# Changing an antibody Fv against a DUF4429 domain

The target is a DUF4429 domain-containing protein from Ignavibacteriota.

Target sequence: MLYSIPFSFPETYGGLAETDGIARFDGEHLTLEFQVRDSVFGVVKSEVKEITLPVEEIATVHYKRGRFSGRLSIRSHKIVQEIPVQKGGEFILSFKRRHRDEGEEFASILQLRVSEAKLRRLEGE

Starting Fv, with heavy (HC) and light (LC) chains each numbered sequentially: VH: EVQLVESGGGLVQPGRSLTLSCGASGFTFSSYRMHWVRQAPGKGLEWVSGIDRSGRFAGYADSVKGRFIISRDNAKNSLYLHMRSLTAEDTALYYCAKNNEGRRILHTGLSYWGQGTLVTVSS VL: QSVLTQPPSVSAAPGQKVAISCSGSTSKIESNDVSWYQQFPGTAPKLLLYDDNKRPSGIPDRFSGSKSGTSATLGITGLQTGDEAVYFCSTYLYFAFVLLFGGGTKLTVL

Every structure and outcome we discuss is a computed prediction rather than a laboratory measurement.

## Round 1: HC S31N/HC R103G/LC S31R

Predicted affinity increases, and we carry all three changes forward. LC S31, in CDR-L1, only grazes target R98 and H99, whereas arginine forms a salt bridge with D101 on a target helix. That is the likeliest explanation, though it is not isolated. HC 31 makes no steady contact either way, and HC 103 keeps its hydrogen bond to target Q35, which needs only backbone.

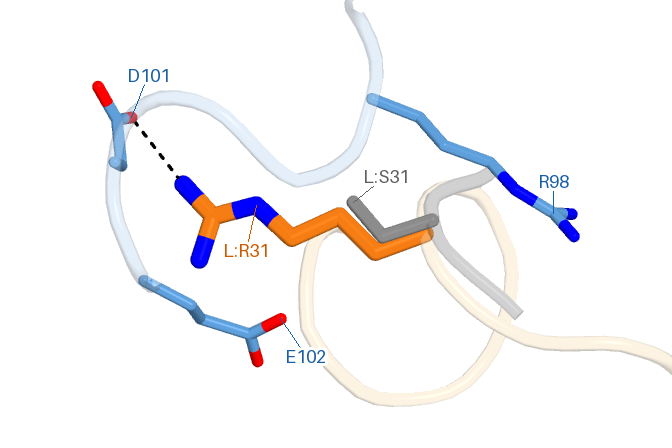
LC S31R near target R98, D101 and E102, with the old side chain gray, the new orange and the target blue. These views use one predicted model apiece and draw its polar contacts as dashes; the description keeps to bonds found in a majority of the models.

## Round 2: HC A58S/LC R31L/LC N32I

Against the best design so far, predicted affinity decreases. Uncharged LC L31 loses the bridge to target D101. LC I32 rests against target R98, which asparagine only brushed, but the LC D33 bridge to R98 disappears. HC 58 stays marginal to target L2. The lost charge pairs probably outweigh the new packing.

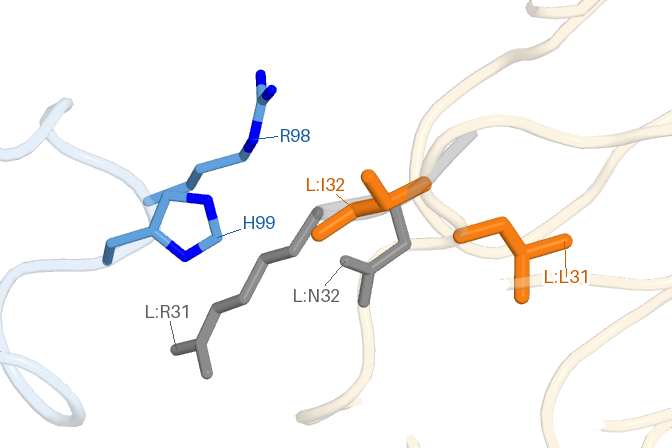
LC R31L/LC N32I near target R98 and H99, with the old binder laid onto the new pose.

## Round 3: HC R33D/HC F57L/HC I105T

Here predicted affinity decreases sharply. No reliable pose emerges, so we can reason only from the old contacts. HC I105, in CDR-H3, lies across target G21, I22, E33, F34, Q35 and V48, while HC F57, in CDR-H2, covers L2, R24 and T31. Smaller side chains may leave both patches underfilled. HC R33 only skims target I22.

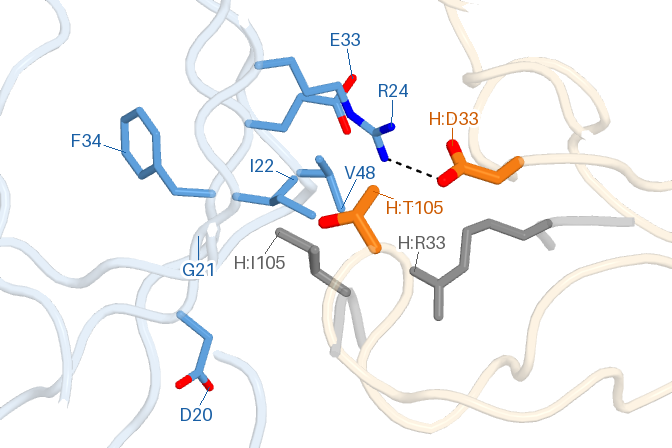
HC I105T/HC R33D with target D20, I22, R24, E33 and F34.

## Round 4: HC R53Y/HC F57D

This pair brings a large decrease in predicted affinity, and no dependable pose. Tyrosine cannot reproduce the salt bridge from HC R53 to target E33, and aspartate replaces the HC F57 ring with a small charged group. Either loss could matter.

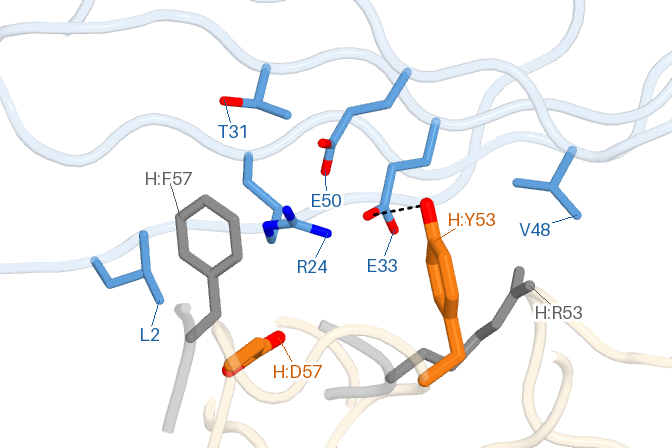
HC F57D/HC R53Y with target L2, R24, T31, E33 and V48.

## Round 5: HC R104W/HC L106Y/LC R31Y

Predicted affinity decreases steeply, leaving the binder's placement uncertain. HC R104 is peripheral, but HC L106 nestles against target P6, D20 and I22. Two bulky rings may crowd CDR-H3, while LC Y31 gives up the charge that pairs with target D101.

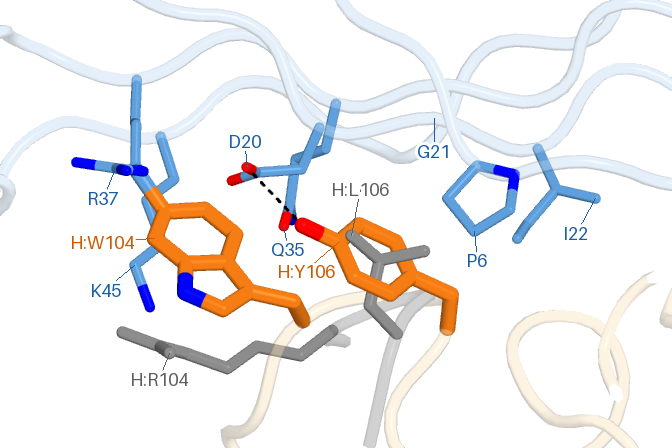
HC L106Y/HC R104W with target P6, D20, I22, Q35 and R37.

## Round 6: HC I105H/LC E30Y

We see a large decrease in predicted affinity, without a trustworthy pose. LC E30 hardly reaches target R98, so suspicion falls on HC 105. A flat, polar histidine may fit the target's strands poorly where branched, nonpolar isoleucine sits.

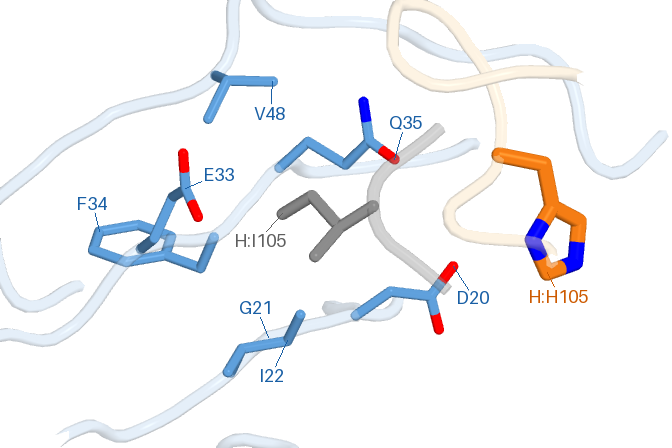
HC I105H near target I22, E33, F34 and Q35, laid onto the earlier design's pose.

## Round 7: HC F57L/HC G103L/LC Y94R

Predicted affinity decreases greatly, and the complex cannot be placed with confidence. HC 57 loses its ring, and LC 94, in CDR-L3, puts a charge where tyrosine contacts target P6 and I22. HC 103 bonds to target Q35 as either arginine or glycine, so leucine's size alone is an unconvincing explanation.

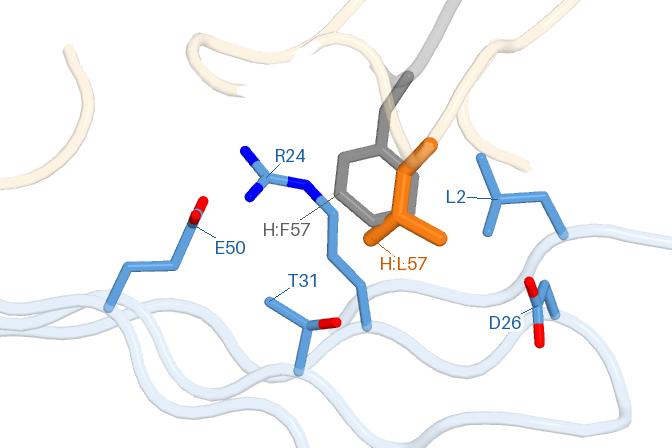
HC F57L with target L2, R24, D26, T31 and E50.

## Round 8: HC D52F/LC Y94F/LC F95E

The result is a steep decrease in predicted affinity, with no settled pose. LC F95 sits against target Y3 and the helix residues E102, E105 and F106. Glutamate there would remove that ring and face two like charges. LC Y94F removes only a hydroxyl, and HC F52 adds bulk near target R24, but we cannot separate their effects.

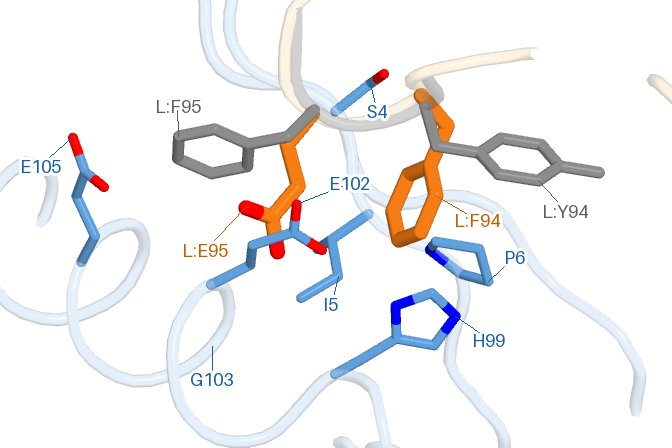
LC Y94F/LC F95E near target S4, P6, E102 and E105, laid onto the earlier design's pose.

## Round 9: HC R104H/LC Y94H

Predicted affinity is essentially unchanged, so we keep the round 1 design. HC H104 leans on target R37, where arginine only grazed Q35, G42 and V44. LC H94 keeps the backbone hydrogen bond to target S4 and the P6 contact, but loses I22. HC L106 picks up target G21. Small gains and losses may cancel.

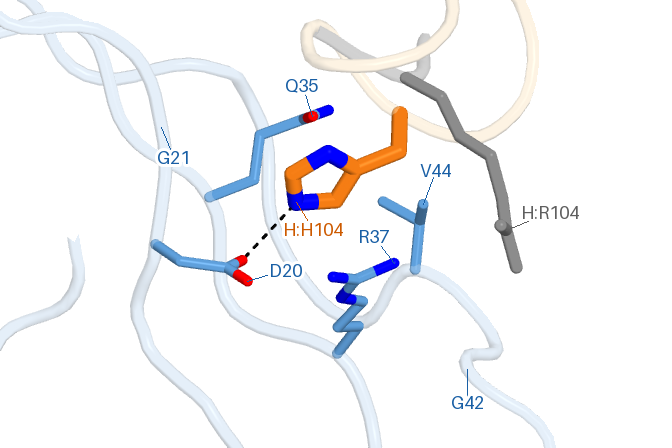
HC R104H with target Q35, R37, G42 and V44.

## Round 10: HC R104T/LC F95L

These changes decrease predicted affinity substantially, and the pose is unresolved. HC 104 makes little contact and has just tolerated histidine, which points toward LC 95. Leucine is hydrophobic, but may lack the broad face needed between target Y3 and F106.

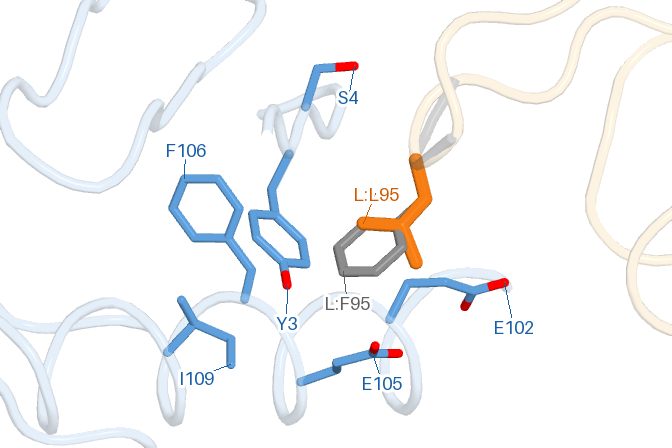
LC F95L with target Y3, E102, E105 and F106.

## Round 11: HC R33Y/LC R31S/LC F95K

Predicted affinity decreases. HC Y33 gains hydrogen bonds to target R24 and E33, and LC Y94 gains contact with H99. However, LC S31 loses the D101 bridge, and LC K95 retains only target E102. Backbone hydrogen bonds also vanish, from LC 94 and 95 to target S4 and from HC 103 and 105 to Q35. The gains apparently cannot cover these losses.

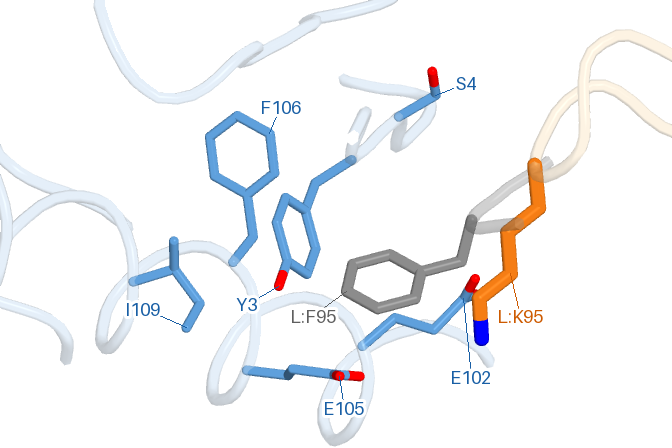
LC F95K with target Y3, S4, E102, E105 and F106.

## Round 12: HC L106G/LC N32D/LC F97L

A large decrease in predicted affinity follows, with no convincing pose. Glycine removes the HC 106 side chain that meets target P6, D20 and I22, and may loosen CDR-H3. LC F97 shrinks beside target L2, and LC 32 gains a charge near R98. The individual costs are unknown.

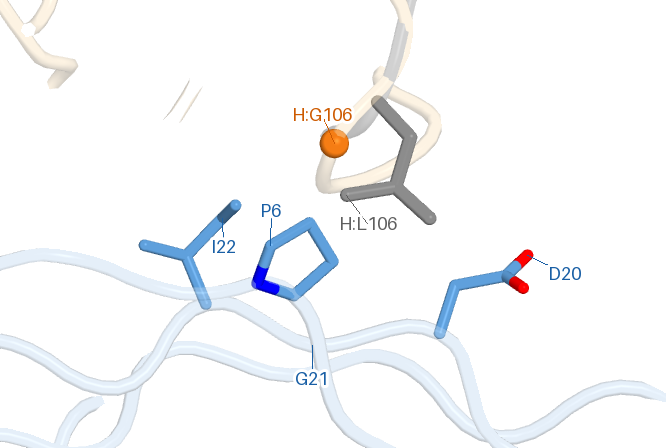
HC L106G with target P6, D20, G21 and I22.

## Round 13: HC R104K/LC N32K/LC F95R

Predicted affinity decreases markedly, and the pose is again uncertain. HC R104K is conservative, but LC K32 may repel target R98. LC R95 might seem suited to target E102 and E105, yet, as with lysine, charge may be a poor substitute for the ring's packing.

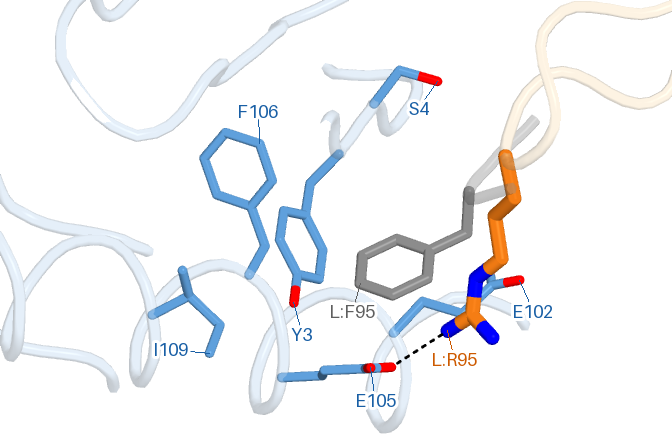
LC F95R with target Y3, E102, E105 and F106.

## Round 14: LC R31S/LC F95Y

With this pair, predicted affinity decreases. LC Y95 keeps most of phenylalanine's contacts and adds a hydrogen bond to target E105, but loses F106. LC S31 trades the D101 bridge for a hydrogen bond to the backbone of target R98. Either trade could be responsible.

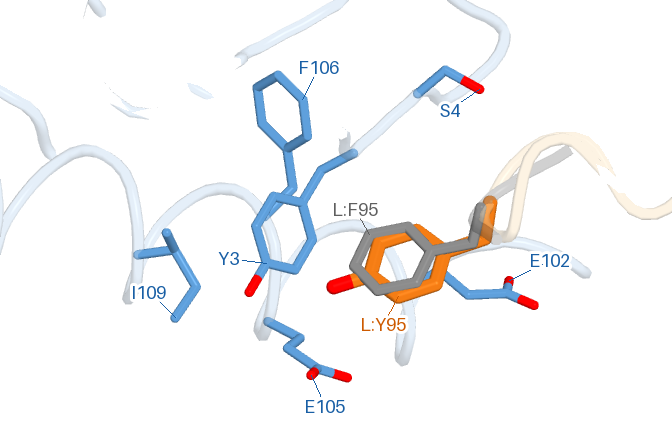
LC F95Y with target Y3, S4, E102, E105 and F106.

## Round 15: HC L106V/LC F95H/LC F97V

The outcome is a decrease in predicted affinity. HC V106 reaches only target D20, and both CDR-H3 backbone bonds to Q35 go. LC H95 hydrogen-bonds to target E105 but loses E102, F106 and the S4 backbone bond. LC V97 still meets target L2, so the smaller residues at HC 106 and LC 95 look more suspect.

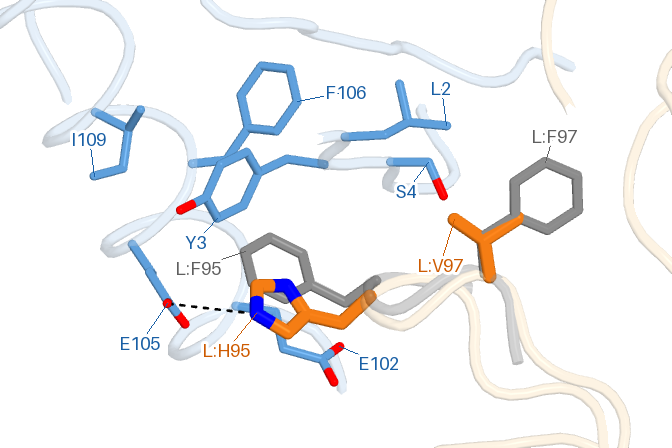
LC F95H/LC F97V with target L2, Y3, S4, E105 and F106.

## Round 16: LC A96K/LC F97M

Predicted affinity increases, making this the best design so far. LC M97 keeps target L2 and adds S4, perhaps because its flexible chain follows the surface better. LC K96 lightly touches target L2 and Y3, where alanine had no steady contact. Elsewhere, HC R104 gains a hydrogen bond to the backbone of target G42. We carry both changes forward, unable to credit either alone.

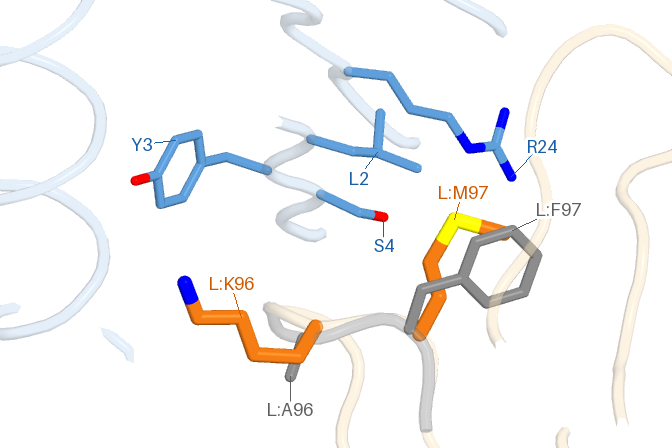
LC F97M/LC A96K with target L2, Y3, S4 and R24.

## Round 17: HC D52T/HC R56K/LC K28I

Predicted affinity holds about level, so we retain the round 16 design. HC D52, by now bridged to target R24, loses that bond as threonine. HC K56 exchanges the bridge to target E50 for hydrogen bonds to T31 and T52, and LC Y94 regains target I22, which may compensate. LC 28 makes no steady contact either way.

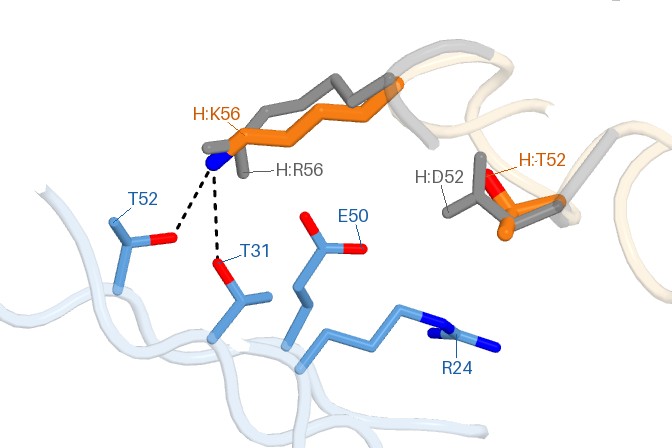
HC R56K/HC D52T with target R24, T31, E50 and T52.

## What this target wants from a binder

The best design overall comes from round 16 and carries HC S31N/HC R103G/LC S31R/LC A96K/LC F97M. Its predicted affinity increases greatly over the start, and its modelled interface is moderately confident.

Final sequence: VH: EVQLVESGGGLVQPGRSLTLSCGASGFTFSNYRMHWVRQAPGKGLEWVSGIDRSGRFAGYADSVKGRFIISRDNAKNSLYLHMRSLTAEDTALYYCAKNNEGGRILHTGLSYWGQGTLVTVSS VL: QSVLTQPPSVSAAPGQKVAISCSGSTSKIERNDVSWYQQFPGTAPKLLLYDDNKRPSGIPDRFSGSKSGTSATLGITGLQTGDEAVYFCSTYLYFKMVLLFGGGTKLTVL

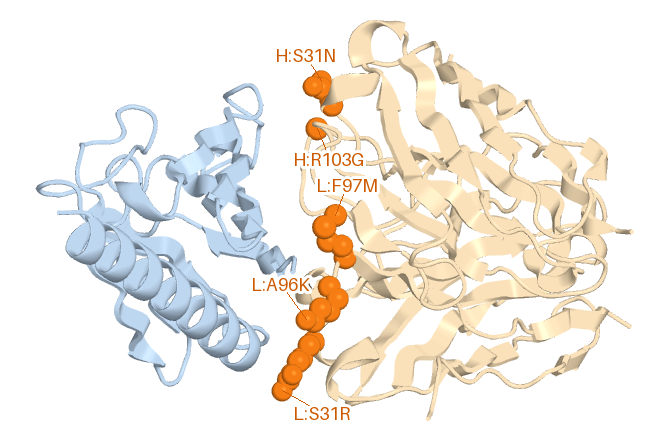
The final complex, with the target pale blue, the binder pale orange and side chains that differ from the start as orange spheres.

The predictions favor nonpolar side chains of the right shape: HC I105 and L106 on the target's strands, HC F57 over target L2, R24 and T31, and LC F95 between target Y3 and the helix bearing F106. Backbone hydrogen bonds to target Q35 and S4 accompany this packing, with flexible LC M97 beside L2 and S4.

Around that core, they favor complementary charges: LC R31 with target D101, LC D33 with R98, and HC R53 with E33. HC 52, 56 and 104 appear more forgiving, and LC 94 accepts tyrosine or histidine.

The predictions argue against shrinking the core side chains, adding charge or polarity to them, or trading their packing for a hydrogen bond. Because the changes always come in groups, these preferences remain inferences.